User: My target is PhoU, a phosphate transport accessory protein from the Terrabacteria group.

Its sequence is: MMREGFRKELKDLKASVIAIGHDIVDVTRDAVRALVEGDVELAQRVIDGDSDIDARCLGIEERSLEIIATQFPVARDLRLLHSLAYIAMHFERMADLAVNIAKAARRTAGRQGPQTLYDLIQAQGNLVQRVLQAMLEALEKNDLEMSRKLQDLDEPIDHLFKQFFRELARLQDEEDIEWGSSMVLASRYLERIADHAVDIGERITYMVTGHFASCEDDEA

My starting 90-residue minibinder is: EDILDLLEEAFKEFKKADDLKEVLKIFKTFLKDLAEELDDDDDDDDKGKEKKSEVSESLEFLEDAKGDDDEDDILKIVQIMMKIIFALNQ

A model of the two together, with the target as the first chain:
């Protein structure tokens, strides 16, 4: 009975992490849209929103430590609290990467590059959105099958990268060097956002089972 | 030919690098491999000298990089790689 307040705090903390995760989906989509459409005002909103996400992620980490220190959780509950703090740390880094995409959007807003490169960035962004949505579903439902699928979503990226590099190699003007460099960085930031989501998927497996995916769970 | 393959591999590794330190390592490896390919051509004409000068200038930049201002230094490294692509197309 007295543990009812503790269970509510765990549920509320997880809901807060999931809410931040939805914001990560939104800012990543907005950053890519700002880049592809040259929308400086949208890019600036992504940049300006970062301090709110940072503060909420720090709040998760502090609240997790507070609960651990006052409630002395063990086993599954300790794994949950530690994992939520870990996930919040990754969300903060993913938000920073989305801000960097938005900064690339500001750098390139006055120029027209090949439409094919914008199409490839959008395609990569769509794949990243699918990874992020799958990661959130796995987190909300403790879905280990969905967590495993995150790595499989990367398969088309090698094909996209070959096309991306081929189009970069066709650039001939020195003014295109700065524009092309910004597109390379944006693609890198998207790749890293997806990598963080995959790492979160591995943490969800640990959170649920007490073990990482490549090992048997001796604690359950 | 082989130079474009080196560039493609460097960009692929660059996209996965975690920090500036890894980016610098990838770029240094690429420049060393590029220098070897340029020496194997043994081309003394003006185009060969221009390509070797670009590599030498790039290596000098790497020795000065501290790894403190990650995004600015990473942007400069990518710009150098794009300049090398531009030089190869000439």
């Amino acid at each position: 009975m007295m543990r009812e307040g503790f269970r509510k705090e765990l549920k509320d903390l997880k809901a807060s992490v999931i809410a931040i995760g939805h914001d990560i989906v939104d800012v990543t989509r907005d950053a890519v849209r700002a880049l592809v459409e040259g929308d400086v005002e949208l890019a600036q909103r992504v940049i300006d929103g970062d301090s709110d996400i940072d503060a909420r992620c720090l709040g998760i980490e502090e609240r997790s430590l507070e609960i651990i220190a006052t409630q002395f959780p063990v086993a599954r509950d300790l794994r949950l609290l530690h994992s939520l703090a870990y996930i919040a740390m990754h969300f903060e880094r993913m938000a920073d990467l989305a801000v960097n995409i938005a900064k690339a959007a500001r750098r390139t807003a006055g120029r027209q590059g090949p439409q094919t490169l914008y199409d490839l960035i959008q395609a990569q962004g769509n794949l990243v959105q699918r990874v992020l949505q799958a990661m959130l579903e796995a987190l909300e439902k403790n879905d280990l099958e969905m967590s495993r699928k995150l790595q499989d979503l990367d398969e088309p990226i090698d094909h996209l990268f070959k096309q991306f590099f081929r189009e970069l190699a066709r650039l001939q003007d020195e003014e295109d060097i700065e524009w092309g460099s910004s597109m390379v960085l944006a693609s890198r930031y998207l790749e890293r956002i997806a990598d963080h989501a995959v790492d979160i998927g591995e943490r969800i497996t640990y959170m649920v089972t007490g073990h990482f995916a490549s090992c048997e769970d001796d604690e359950a | 030919e082989d130079i474009l393959d080196l560039l493609e591999e460097a960009f692929k590794e660059f996209k996965k690098a975690d920090d500036l330190k890894e980016v610098l390592k990838i770029f240094k490896t690429f420049l060393k491999d590029l220098a070897e390919e340029l020496d194997d051509d043994d081309d003394d004409d003006d185009k060969g000298k221009e390509k070797k000068s670009e590599v030498s200038e790039s290596l000098e930049f790497l020795e000065d990089a501290k790894g403190d201002d990650d995004e600015d230094d990473i942007l400069k490294i990518v710009q150098i790689m794009m300049k090398i692509i531009f030089a190869l197309n000439q």

What does the site look like?

Expert: It is mostly helical, with a hydrophobic patch formed by target F161, F165, L168, I177, V184 and L185, bordered by charged residues including R188. The binder covers it with helices 1 and 4. All structures and binding outcomes here come from computation, not experiment.

User: What does K12H/F14W/E71V do to the binder?

Expert: In helix 1, K12 touches target F161, and F14 touches V184, L185 and R188. In helix 4, E71 hydrogen-bonds to target Y189. Predicted affinity decreases sharply against the start, which is our reference until a design beats it. No reliable pose emerges, so crowding by tryptophan is only a guess.

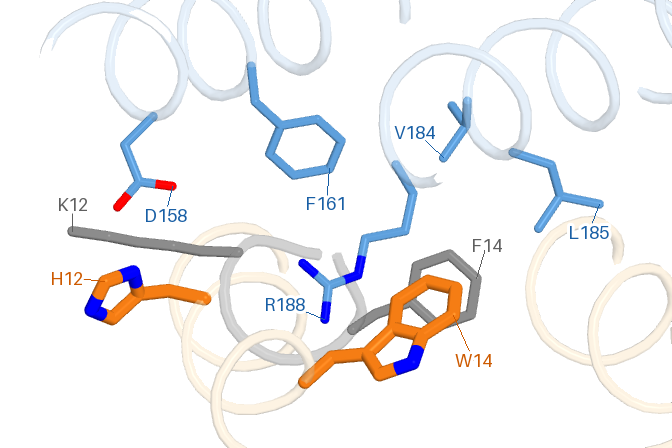
F14W and K12H near target F161, V184, L185 and R188, with old side chains gray, new ones orange and target residues blue. Here and below, any dashes link polar atoms that lie close in one sampled model; the text counts only contacts that most of the models share.

User: And E8D/V78I/F86I?

Expert: Binder E8 lies against target F165, V78 against S181, V184 and L185, and F86 against Q172, D173 and E174. The design is predicted to be very harmful. Its placement is uncertain, but since charge and hydrophobic character are preserved, side-chain shape probably matters.

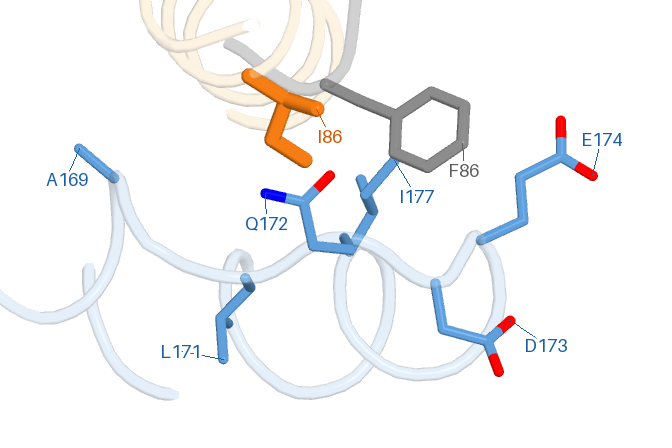
F86I beside target Q172, D173, E174 and I177.

User: What about K12R/K15S/E71Q?

Expert: Besides K12 and E71, this alters binder K15, which touches target F161 and R188 and hydrogen-bonds to S187. The predicted effect is negative. There is no dependable pose, though serine may be too short to fill lysine's place.

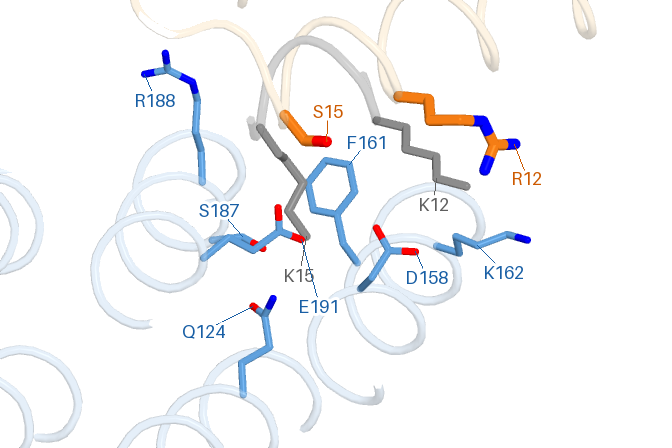
K15S and K12R near target F161, S187 and R188.

User: How does F14I/L75F/M82E fare?

Expert: Binder F14 and L75 both meet target L185, while M82 nestles among L168, I177, G180 and S181. These changes are expected to reduce affinity greatly, leaving the pose unresolved. Burying glutamate's charge in methionine's largely nonpolar niche is a plausible cost.

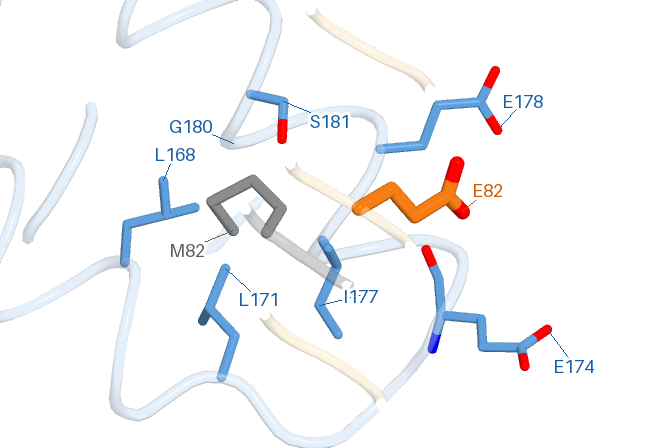
M82E among target L168, I177, G180 and S181.

User: And K15I/L75F?

Expert: Binder K15 hydrogen-bonds to target S187, and L75 rests on L185. Predicted affinity increases greatly, making this the reference. I15 loses the hydrogen bond but contacts target F161, S187, R188 and E191, while F75 reaches R107, S181 and L185. Fuller hydrophobic packing probably helps, though neither change is isolated.

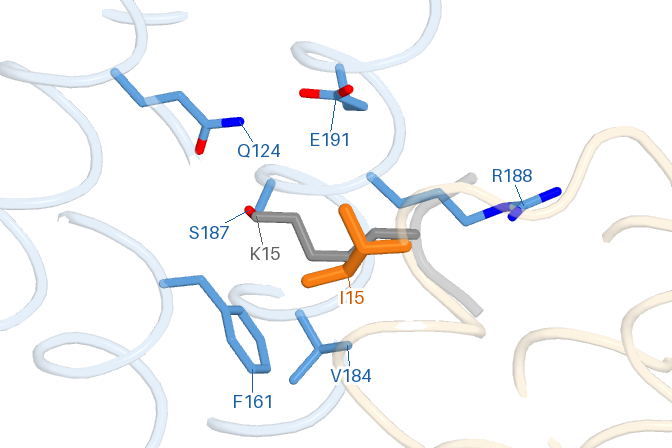
K15I among target F161, S187, R188 and E191.

User: What happens with A17K/Q79K?

Expert: A17, in the loop after helix 1, makes a backbone hydrogen bond to target R188, and Q79 in helix 4 touches I177. The pair is predicted to be deleterious. Both contacts persist, so they offer no explanation, although added positive charge near R188 might be unfavorable.

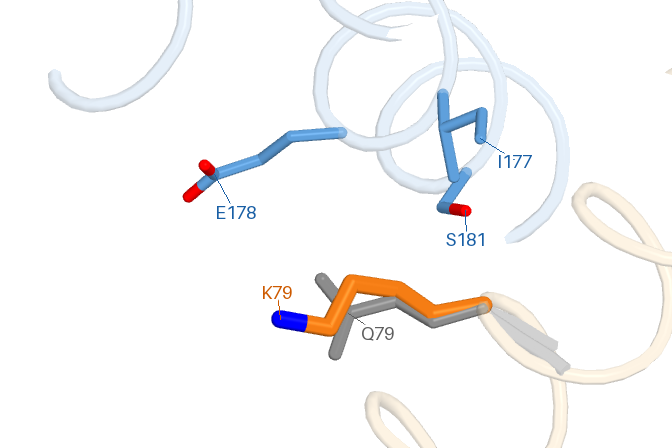
Q79K beside target I177, E178 and S181.

User: And F11M/D18K/E50R?

Expert: Binder F11 sits on target F161, F165 and V184, loop residue D18 grazes R188 and R192, and E50 in helix 3 has no lasting target contact. The predicted effect is positive, and this becomes the reference. The new residues behave like the old, while binder I15 gains target V184. Flexible methionine may let helix 1 settle better, but the charge reversals could also contribute.

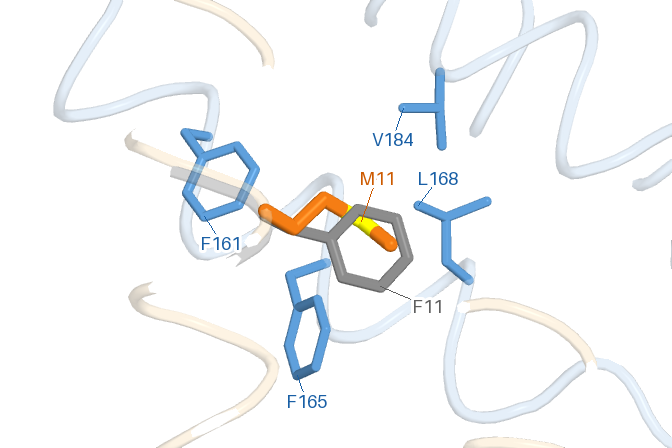
F11M against target F161, F165, L168 and V184.

User: What of F14L/K16A/I74N?

Expert: Binder F14 covers target V184, L185 and R188, K16 forms a salt bridge with D158, and I74 brushes L185 and R188. Predicted affinity decreases steeply. No trustworthy pose results; losing both an aromatic ring and a salt bridge may be responsible.

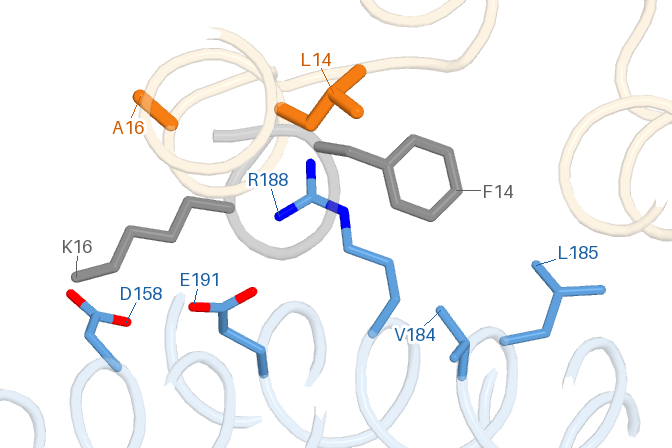
F14L and K16A near target D158, V184, L185 and R188.

User: How about L4M/F75M/K83I?

Expert: Binder L4 skims target F165, F75 lies on S181 and L185, and K83 on I177. The design is predicted to be strongly deleterious. M4 engages F165, but M75 keeps only L185, I83 scarcely reaches I177, and binder F14 and I15 lose L185 and V184, respectively. Looser central packing seems to outweigh gains at the edge.

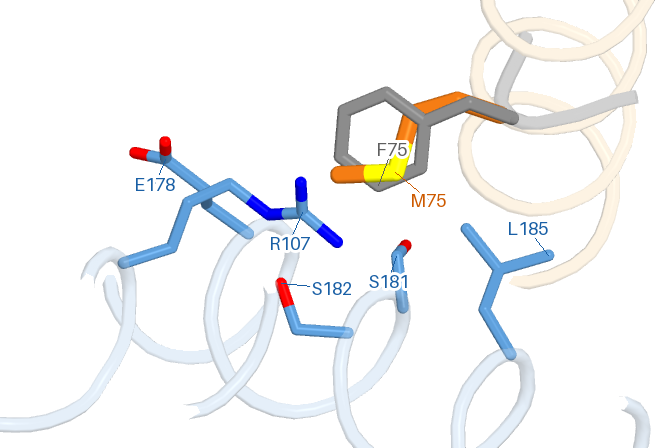
F75M near target R107, S181 and L185.

User: And E8A/F75L/M82Y?

Expert: Binder E8 touches target F165, F75 meets S181 and L185, and M82 fills the niche by G180. The predicted effect is strongly negative, with no clear placement. Tyrosine may be too bulky there, and returning to leucine at 75 probably sacrifices packing.

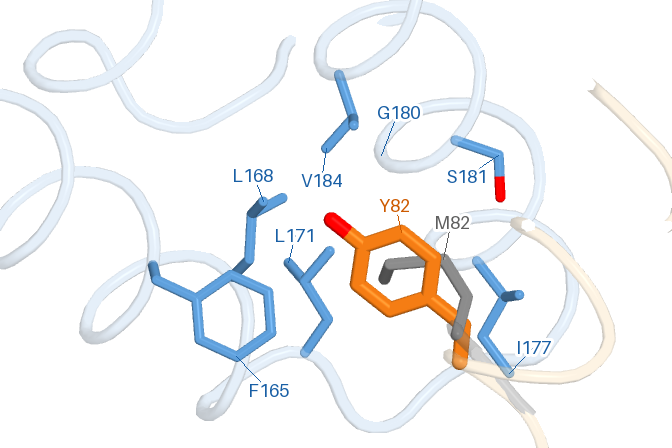
M82Y among target L168, I177, G180 and S181.

User: What does K12V/I15V do?

Expert: Both old residues touch target F161, and I15 also meets V184, S187, R188 and E191. This is expected to reduce affinity. V12 adds target K162, but V15 loses V184 and S187, suggesting that valine underfills the space.

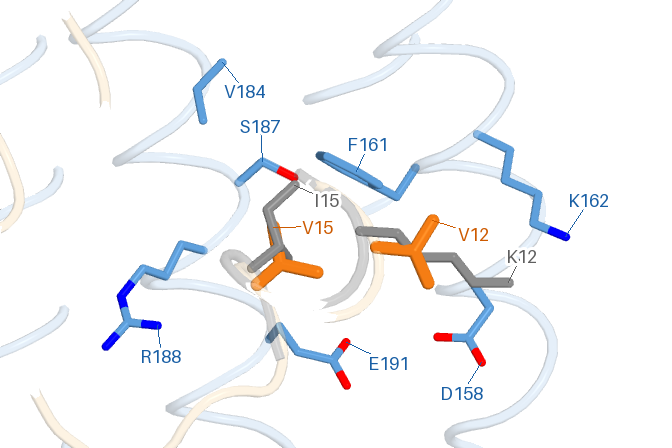
I15V and K12V near target F161, K162, V184 and S187.

User: And K18Q/E71F?

Expert: Binder K18 lightly contacts target R188 and R192, while E71 hydrogen-bonds to Y189. The pair is predicted to be very harmful. Q18 stays peripheral, F71 only grazes target N100 and Y189, and binder I15 loses V184. A nonpolar ring may suit this polar rim poorly.

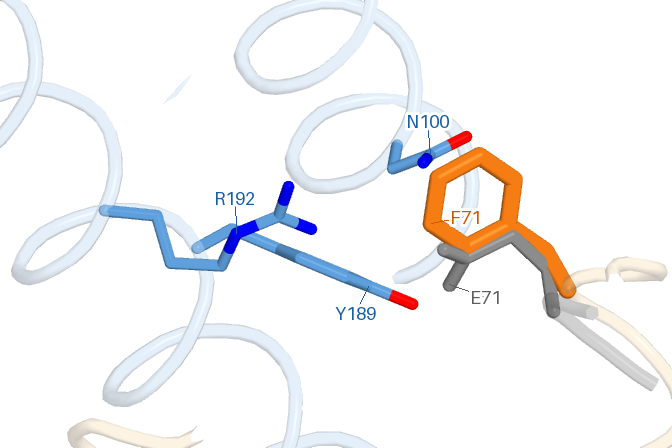
E71F beside target N100, Y189 and R192.

User: What about L7Q/E71W?

Expert: Binder L7 rests on target F165, and E71 bonds to Y189. Predicted affinity decreases. Q7 retains F165 and W71 lies against R107 and Y189, but binder K12, F14 and I15 each lose hydrophobic contact. The changes may shift helix 1 on the patch.

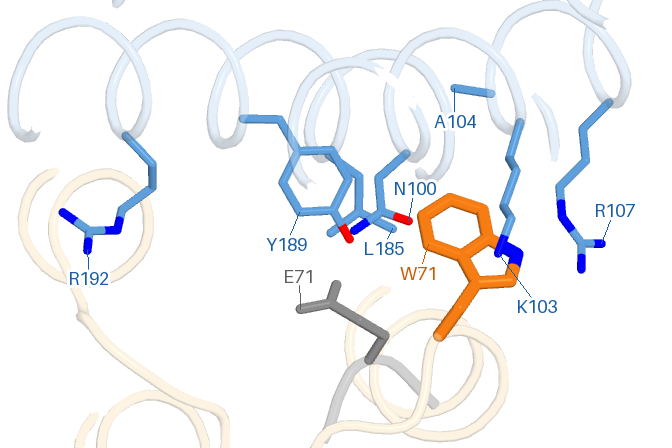
E71W near target N100, R107 and Y189.

User: How does A17L/D19T fare?

Expert: Both binder loop residues adjoin target R188, A17 through a backbone hydrogen bond and D19 only faintly. The design is expected to reduce affinity severely. Its pose is uncertain, but leucine's bulk or the loss of aspartate could disturb the loop around that arginine.

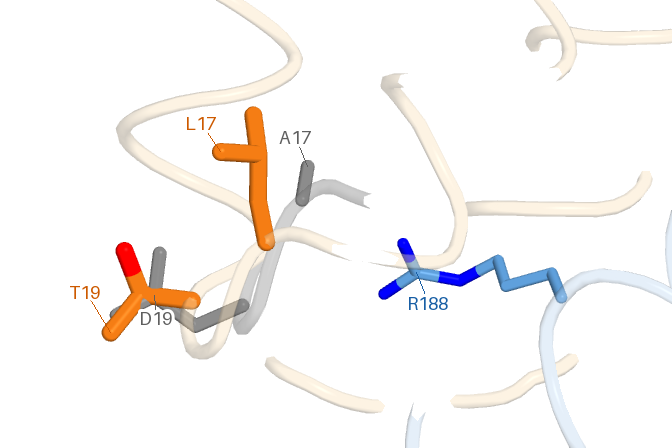
A17L and D19T near target R188, with the variant laid onto the reference's pose.

User: And L7F/I15Y/M82Q?

Expert: Binder L7 touches target F165, I15 lies between F161 and R188, and M82 between L168 and S181. A large negative effect is predicted, without a reliable pose. Tyrosine might overfill position 15, and glutamine may be too polar for 82.

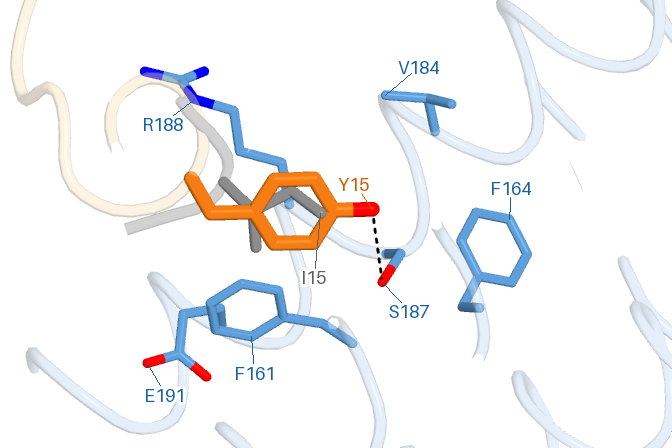
I15Y among target F161, F164, S187 and R188.

User: What happens with K12R/I74E/I85L?

Expert: Binder K12 contacts target F161, I74 brushes L185 and R188, and I85 touches A169. This is predicted to be beneficial and becomes the reference. R12 keeps F161, E74 forms a salt bridge with R188, and L85 spans F165, L168 and A169. Binder I15 gains target I157 and F164, while E71 loses its bond to Y189. Charge pairing and broader packing may both contribute.

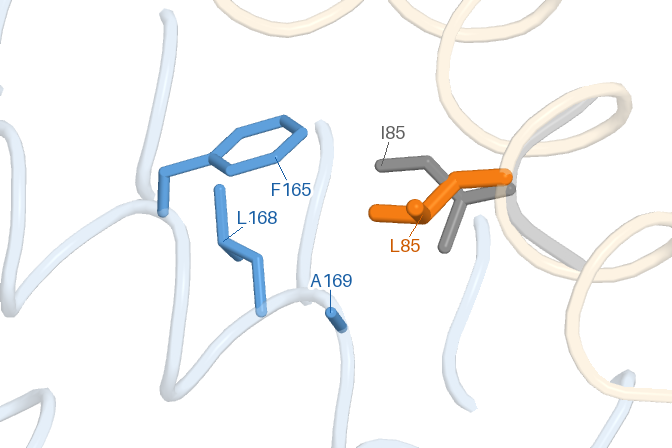
I85L against target F165, L168 and A169.

User: And V23L/Q79N/F86V?

Expert: V23 in helix 2 skims target R188, Q79 grazes I177, E178 and S181, and F86 covers Q172, D173, E174 and I177. The design is predicted to be neutral, so the reference stays. L23 leans on R188 and N79 hydrogen-bonds to S181, but V86 loses E174 and binder F75 loses R107. Gains and losses plausibly cancel.

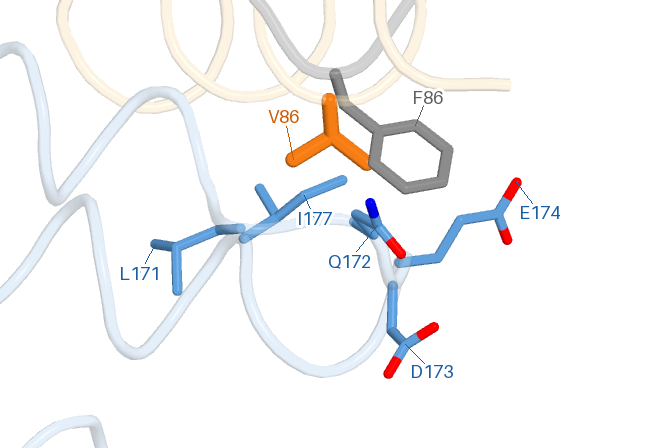
F86V beside target Q172, D173, E174 and I177.

User: Which design is best overall?

Expert: The one carrying F11M/K12R/K15I/D18K/E50R/I74E/L75F/I85L, with a confidently modelled interface and predicted affinity far above the start.

Its sequence is: EDILDLLEEAMREFIKAKDLKEVLKIFKTFLKDLAEELDDDDDDDDKGKRKKSEVSESLEFLEDAKGDDDEDDEFKIVQIMMKILFALNQ

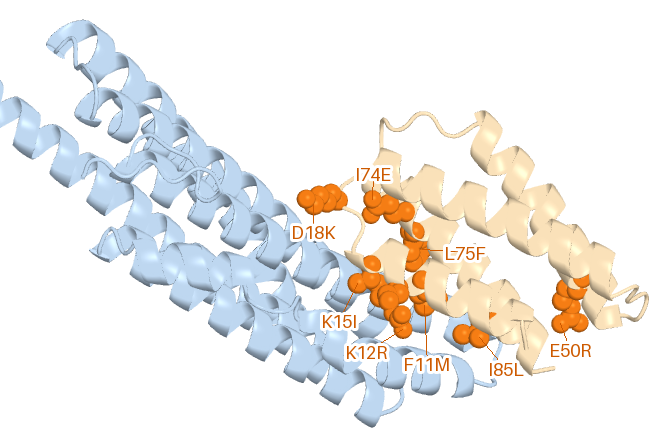
The final complex, with the target pale blue, the binder pale orange and side chains that differ from the start as orange spheres.

User: What does this target want from a binder?

Expert: Because changes come in groups, individual preferences are inferences. In helix 1, the predictions favor hydrophobic M11, F14 and I15 over target F161, F165, V184 and L185. In helix 4, they favor an aromatic ring at 75, compact V78, flexible nonpolar M82 and leucine at 85. Around that core, they favor charge pairing, with binder E74 against target R188 and binder K16 against E155 and D158, plus a loop whose backbone bonds to R188 and R192.

They argue against replacing binder F14 or E71, shrinking or enlarging I15, putting polar or bulky residues at 82, and enlarging A17. Extra contacts at the rim are not expected to repay looser packing at the center.